Engineer: A methionine, the second of an adjacent pair, closes the last helix of our target, a thioredoxin from Flavobacterium. The target sequence is MTKAEIDNYSSILLLISTERCSVCVALDQRLKPWIQEKFPNLEYRKIKLEDFPILRGDLMVFSAPVILLFQNGREVFRKAGVFSLEQTFEEINRSMMG

The binder is a nanobody, starting as DVQLVESGGGVVQPGGSLRLSCVASGYISSLVWAGWYRQAPGKEREKVAHIYGNGNIYYADSAKGRFTISRDESKNTVYLQMNSLRPEDTAAYYCRAYFLGSTRTYWGQGTLVTVSS

Predicted starting complex, target first:
């Protein structure tokens, strides 16, 4: 996946992961079914930074986990460090409402 | 607590048009998104179009250029204008919506569209 491909989606949510991130696995297990139920048209991708090294710079992401929402090529929010999934769900809802 | 009721289905000839309506009633909060799905006999239910509260719209490839989704917020209604209908558009059409604070999405009961000569 490239930054240009990300920019072509009307909406895309990224979970930035690394090869040995158990927290990332737990987050994916919660995010994926929630998105499938609540936002079936929101593209969701789990990205292992080791597989796409150019994205580190393009997205300014240097650790995991990070959650990013893009709409029409524009970053709407990011969650890094200490964050809650419930707060993240609320921000997704708000962003999709306008 | 929320009910979605579709209407506007019927029988039309190829090349014809139909306008589907989906009216929401009950305890309604702010709309996050609403959309249309369809299911032809023997096939899986597929997405047709979605409209989001922020104004973003999605169309499936099969619908682009022929179908238009819109909403009237004051009437809690979402529309699907279907033009240039083809026999392969024959299906039950279902409304689906997500409202802020809801624990689930809601489905309507469906309205039947038949395109045949």
């Amino acid at each position: 996946m490239t930054k240009a491909e990300i920019d072509n989606y009307s909406s895309i949510l990224l979970l930035i992961s690394t090869e040995r991130c158990s927290v990332c696995v737990a987050l994916d297990q919660r995010l994926k079914p929630w998105i499938q139920e609540k936002f079936p048209n929101l593209e969701y991708r789990k990205i292992k930074l080791e597989d796409f090294p150019i994205l580190r710079g393009d997205l300014m992401v240097f650790s995991a986990p990070v959650i990013l929402l893009f709409q029409n090529g524009r970053e709407v929010f990011r969650k890094a460090g200490v964050f809650s999934l419930e707060q993240t769900f609320e921000e997704i809802n708000r962003s999709m409402m306008g | 607590d929320v009910q979605l009721v579709e209407s506007g289905g019927g029988v039309v000839q190829p090349g014809g048009s139909l306008r589907l309506s989906c009216v929401a009633s009950g305890y309604i909060s702010s709309l996050v998104w609403a959309g249309w799905y369809r299911q032809a006999p023997g096939k899986e239910r597929e997405k047709v179009a979605h409209i989001y509260g922020n104004g973003n719209i999605y169309y499936a490839d099969s619908a682009k250029g022929r179908f238009t989704i819109s909403r009237d917020e004051s009437k809690n209604t979402v529309y699907l204008q279907m033009n240039s209908l083809r026999p392969e558009d024959t299906a039950a059409y279902y409304c689906r919506a997500y409202f802020l604070g809801s624990t689930r999405t809601y489905w309507g009961q469906g309205t039947l569209v038949t395109v045949s000569s």

Analyst: Every structure and outcome here comes from computation, with no measurement behind it. Numbering is sequential along each chain, not by an antibody scheme. Substitutions are always in the binder, and each round is compared with the parent sequence, the best design so far.

Engineer: What does N54F do in CDR2?

Analyst: N54 has no contacts to assign, since the starting design lacks a reliable pose. The variant ranks about the same and is equally unsettled, so N54 stays.

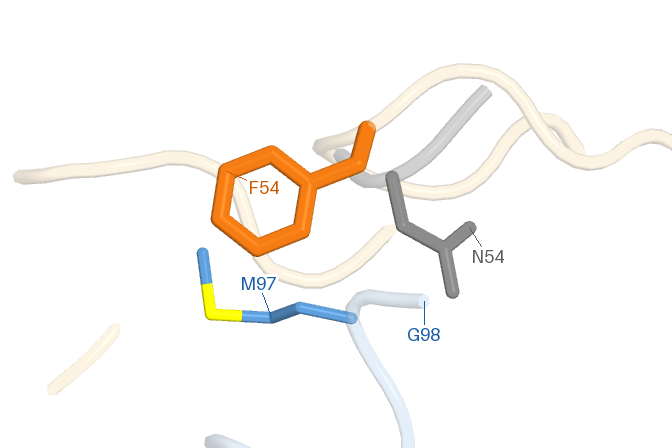
N54F near target M97 and G98, with the old binder laid onto the new pose; close-ups show old side chains gray, new ones orange and target residues blue. Only one of the repeated predictions is pictured each time, with dashes for its possible hydrogen bonds; the text goes by what most predictions agree on, which may be fewer bonds.

Engineer: And V32I, in CDR1?

Analyst: V32 likewise has no defined partners. This ranks better and becomes the parent sequence. A pose emerges with I32 against target F39, N93 and M97, perhaps because the extra carbon helps fill a largely hydrophobic patch.

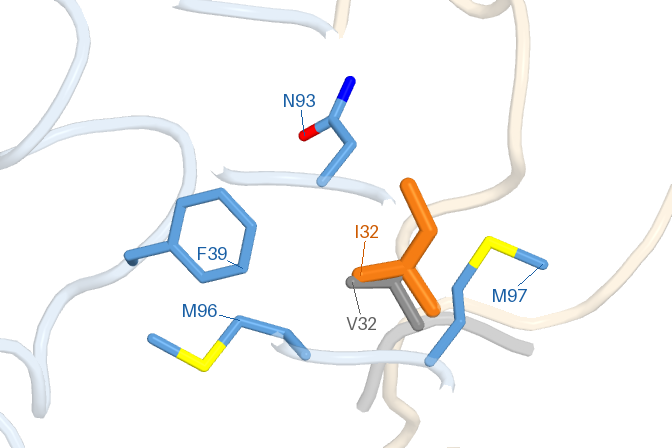
V32I with target F39, N93, M96 and M97.

Engineer: What about N54F on that background?

Analyst: N54 now hydrogen-bonds to the target's S95 backbone, and both rests on and pairs backbones with M96 and M97. The ranking is unchanged, so we keep N54. F54 lies against target M97 and G98, still bonded to M97. Binder G53 and N56 gain hydrogen bonds, while K47 and H50 lose theirs and L100 loses its packing. The changes may cancel.

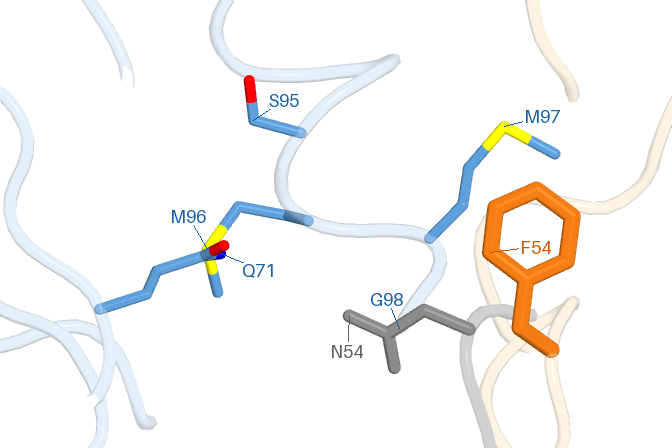
N54F with target Q71, S95, M96, M97 and G98.

Engineer: Next come G53L, Y98H and T103F together.

Analyst: G53 grazes the target methionines M96 and M97. In CDR3, Y98 sits against target K38, F39 and N93, hydrogen-bonding to N93, and T103's backbone bonds to K38. The trio ranks far worse, with no reliable pose. Crowding at 53 or a shorter ring at 98 could be responsible, but we cannot separate them.

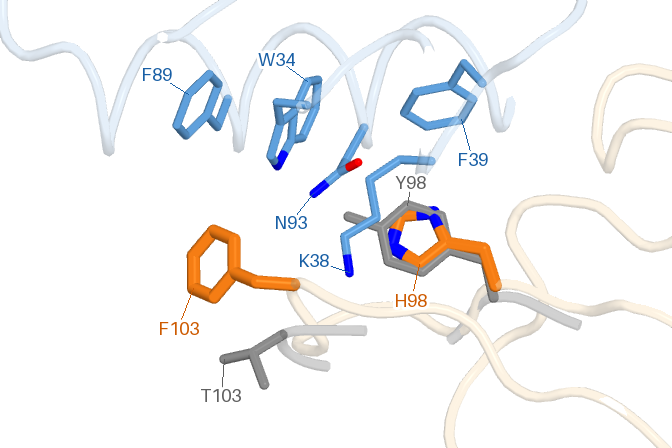
Y98H and T103F with target W34, K38, F39, F89 and N93.

Engineer: How do H50L and L100Y fare?

Analyst: H50, in CDR2, touches target P40 and hydrogen-bonds to N41; L100, in CDR3, leans on target M97. The pair ranks far better, and both are carried forward. L50 rests against N41. Y100 keeps M97 and reaches target E90 and R94, with packing and hydrogen bonds to both. A ring tipped with a hydroxyl plausibly suits that partly charged helix, though the credit belongs to the pair.

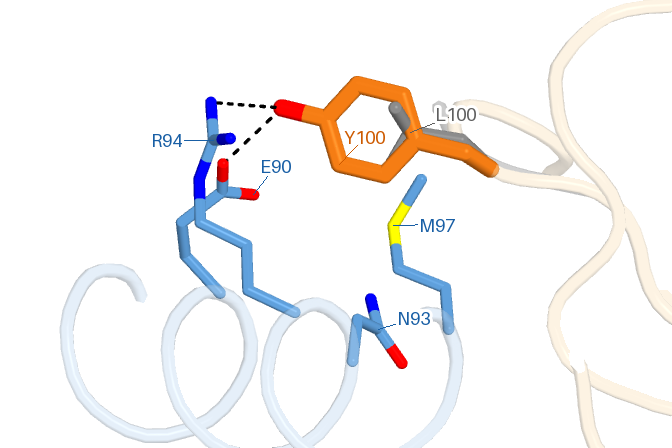
L100Y with target E90, N93, R94 and M97.

Engineer: Suppose that tyrosine changes, with Y100R?

Analyst: Y100 spans target E90, R94 and M97. Arginine ranks far worse, and the pose becomes uncertain. It could pair with E90, but its positive charge may be unwelcome beside R94, and it is less hydrophobic than leucine or tyrosine.

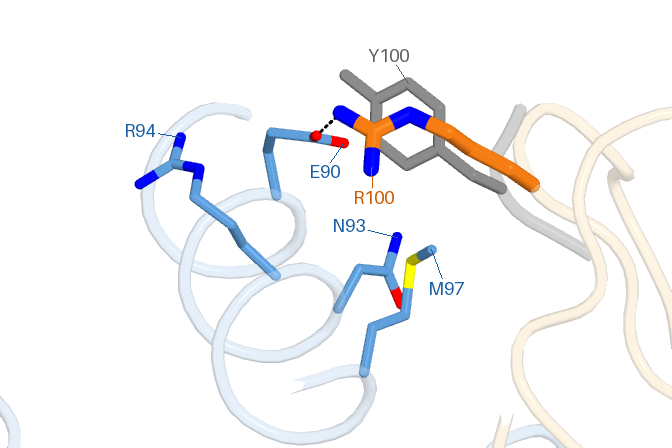
Y100R with target E90, N93, R94 and M97.

Engineer: What happens with W33V in CDR1?

Analyst: W33 covers target F39 and P40 and hydrogen-bonds to the K38 backbone. The variant ranks far worse and has no dependable placement. Valine offers neither a broad ring nor a side-chain donor, which probably explains the loss.

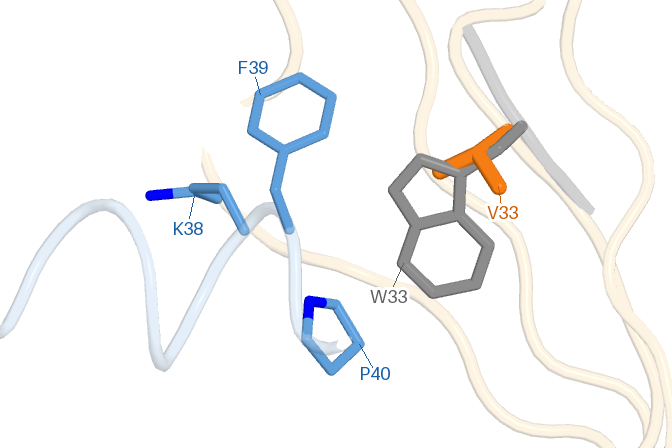
W33V, laid onto the earlier design's pose, with target K38, F39 and P40.

Engineer: And Y52I with R104H?

Analyst: Y52, in CDR2, presses on target M96, while R104, in CDR3, only brushes target K38. Together they rank far worse, leaving no clear pose. Losing an aromatic ring against methionine is a plausible cause, but neither substitution is isolated.

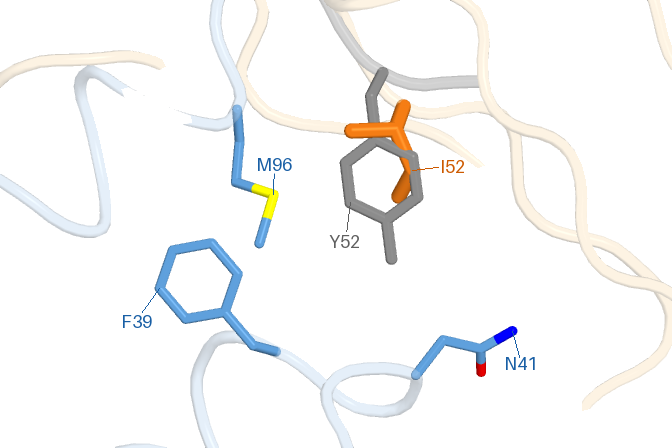
Y52I with target F39, N41 and M96.

Engineer: What does N54F do now that L50 and Y100 are present?

Analyst: N54 still bonds to the backbone of target S95, M96 and M97, and rests on M96. This time the substitution ranks better and joins the parent sequence. F54 keeps the backbone pairing with both methionines and lies against target Q71 and M96. Binder S30 gains packing on M97, I32 on M96, and N56 bonds to target S10. Apparently the ring helps once the surrounding interface can hold it in place.

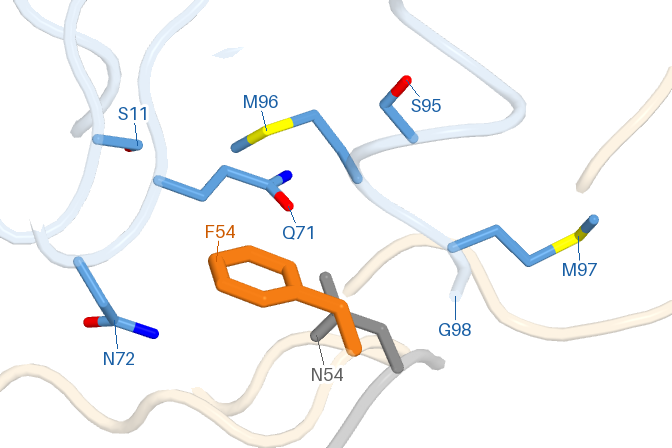
N54F with target S11, Q71, N72, S95, M96, M97 and G98.

Engineer: How about T103P?

Analyst: T103 bonds through its backbone to target K38. With proline the design ranks far worse. P103 scarcely reaches K38, and binder T105 gains a bond to target E37. F54 slides toward target M97 and G98, losing Q71 and its backbone bond to M96, while N56 lets go of S10. Proline's rigidity may shift the whole binder here.

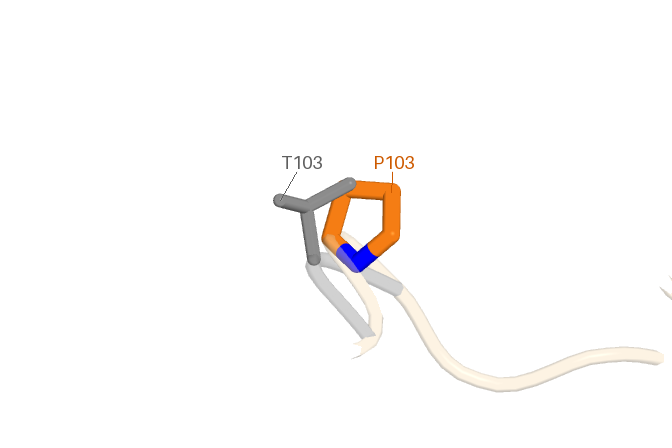
T103P, with no target residue close enough to draw.

Engineer: Then W33Y, G53I and T103Q?

Analyst: W33 bonds to target K38 and covers K38 through P40, G53 skims the target's last residues, and T103 bonds to K38. This combination ranks far worse, without a trustworthy pose. A smaller ring at 33 or a branched side chain at 53 might spoil the fit, but the cause is unresolved.

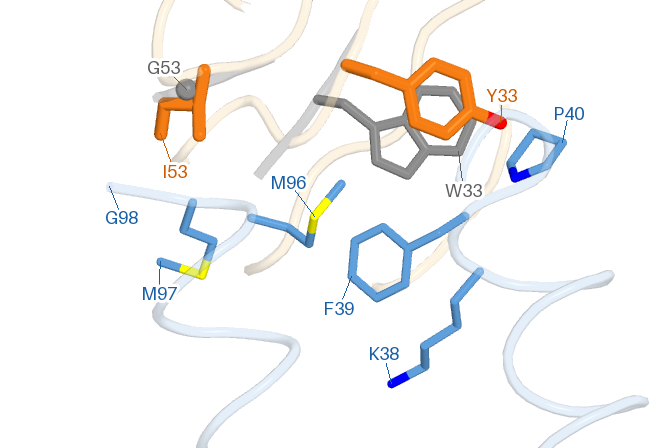
W33Y and G53I with target K38, F39, P40, M96, M97 and G98.

Engineer: What of L31G with R96H?

Analyst: L31, in CDR1, lightly touches target M97, and the binder's R96, in CDR3, hydrogen-bonds to the target's E37 backbone. The result ranks far worse, and no pose is convincing. Histidine may be too short for that bond, or glycine may loosen CDR1.

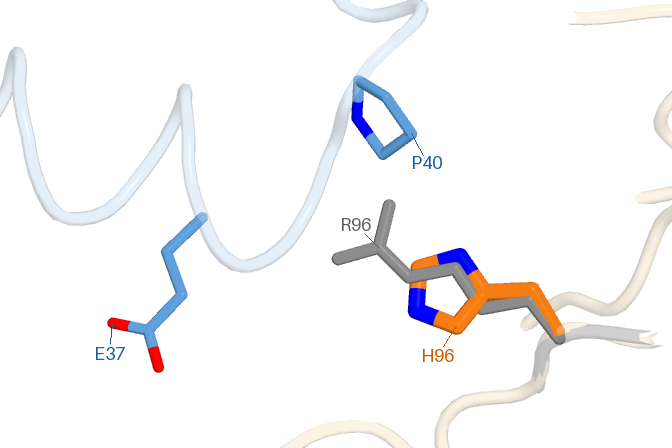
R96H, laid onto the earlier design's pose, with target E37 and P40.

Engineer: And Y52R alone?

Analyst: Y52 now nestles among target F39, N41 and M96. It ranks far worse as arginine, with the pose in doubt. This mostly hydrophobic spot seems to favor a neutral ring over a flexible, charged chain.

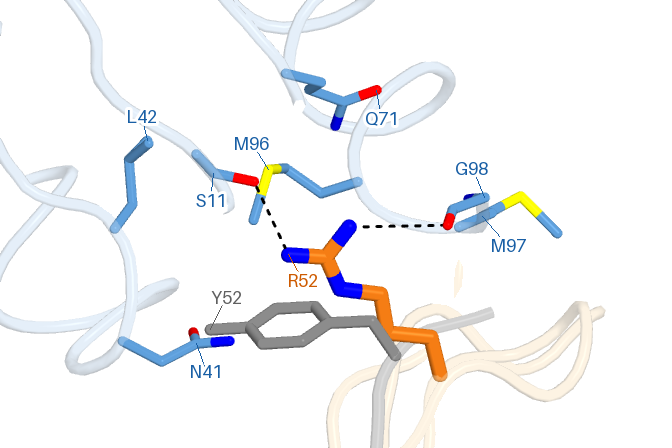
Y52R with target S11, N41, L42, Q71, M96, M97 and G98.

Engineer: What follows from G53R, F54N and T105S?

Analyst: G53 sits lightly against the target's end. F54 contacts target Q71 and M96 and pairs backbones with both methionines, and T105, in CDR3, rests on target K38. The set ranks far worse and has no settled pose. Asparagine at 54 supported a pose earlier, which casts suspicion on bulky R53 without excluding S105.

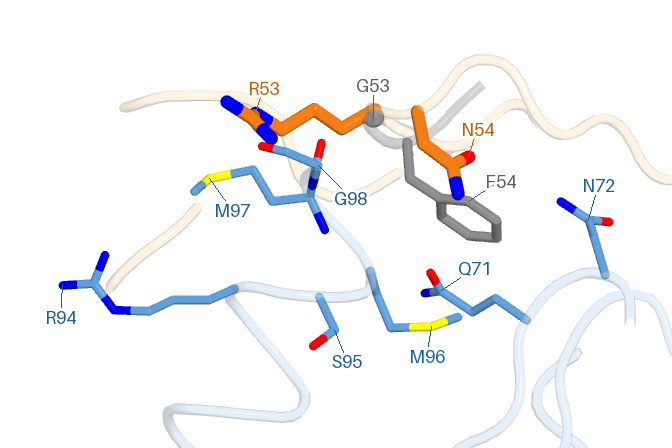
F54N and G53R, laid onto the earlier design's pose, with target Q71, N72, R94, S95, M96, M97 and G98.

Engineer: And L50I, F54L and T103I?

Analyst: L50 touches target N41, F54 lies on Q71 and M96, and T103 bonds to K38. These also rank far worse, and the placement is unreliable. All the new side chains are hydrophobic, so shape may matter as much as greasiness, though the contacts identify no culprit.

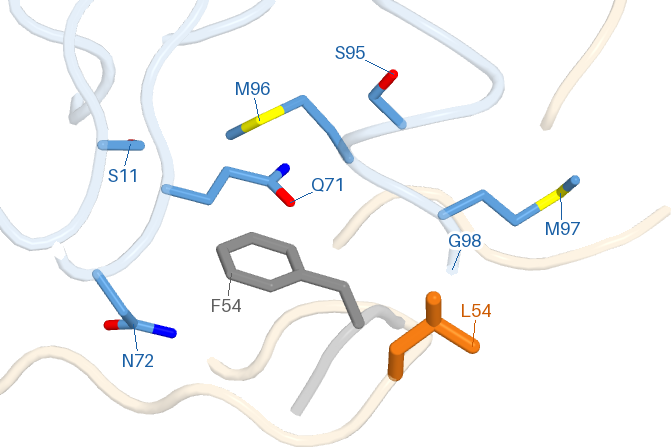
F54L, laid onto the earlier design's pose, with target S11, Q71, N72, S95, M96, M97 and G98.

Engineer: What about S30G, T103P and R104Y?

Analyst: S30, in CDR1, leans on target M97, T103 bonds to K38, and R104 just brushes K38. The design ranks better, and all three enter the parent sequence. G30 and Y104 make only glancing contact with M97 and K38 respectively, while binder L50 gains target P40. P103 keeps the backbone bond to K38, presumably through its carbonyl. Since proline alone ranks far worse, its companions seem to accommodate it, but the contacts do little to explain the gain.

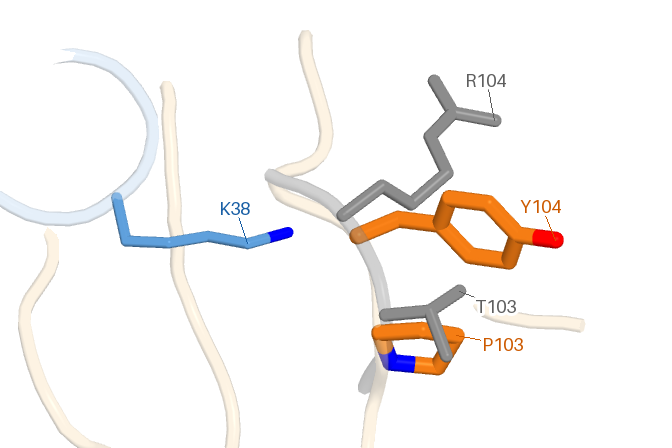
T103P and R104Y with target K38.

Engineer: How does F54W compare?

Analyst: F54 sits on target Q71 and M96, pairing backbones with M96 and M97. Tryptophan ranks about level, so F54 stays. W54 keeps those contacts and adds target S10 and N72, but binder G53 loses its bond to M96 and N56 its bond to N72. The extra surface may only offset those losses.

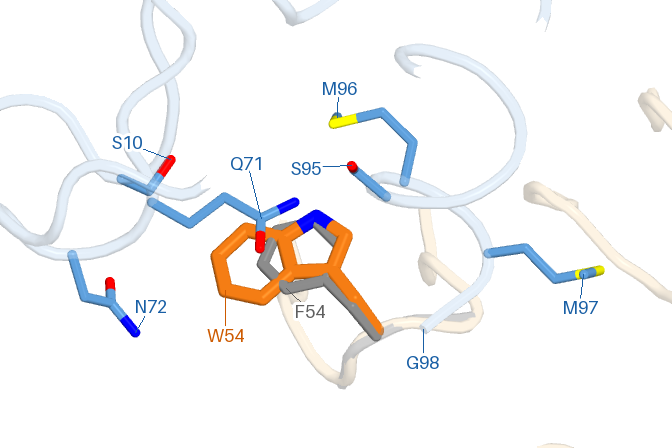
F54W with target S10, Q71, N72, S95, M96, M97 and G98.

Engineer: Which design is best overall?

Analyst: The one carrying S30G, V32I, H50L, N54F, L100Y, T103P and R104Y. It ranks far better than the start, with a confidently predicted interface. Its sequence is DVQLVESGGGVVQPGGSLRLSCVASGYISGLIWAGWYRQAPGKEREKVALIYGFGNIYYADSAKGRFTISRDESKNTVYLQMNSLRPEDTAAYYCRAYFYGSPYTYWGQGTLVTVSS

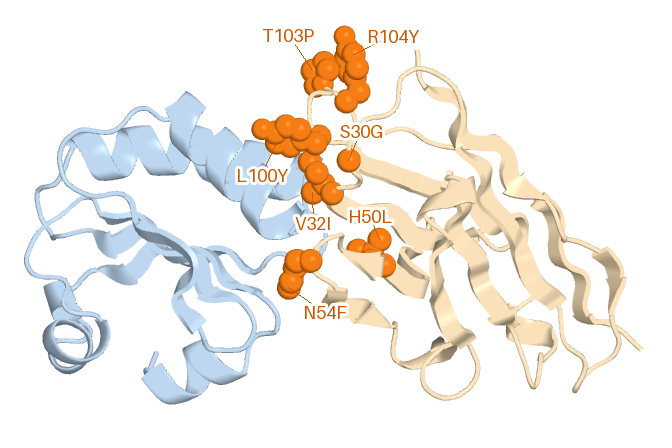
The whole final complex, target pale blue and binder pale orange, with side chains that differ from the start as orange spheres.

Engineer: So what does this target want from a binder?

Analyst: The predictions favor hydrophobic cover for target F39, P40 and M96, supplied by binder I32, W33 and Y52. They favor an aromatic ring at 54 against target Q71, with the backbone at 53 and 54 pairing with the target's methionines. Binder Y98 and Y100 combine packing with hydrogen bonds to target N93 and E90. Around the edges, binder K47, L50 and Y58 meet target N41, N56 bonds to S10 and N72, and R96 reaches the E37 backbone.

They disfavor valine at 33 and arginine at 52 or 100. Glycine looks safest at 53, although its replacements all come with other substitutions. Proline at 103 is disfavored alone and appears acceptable alongside G30 and Y104.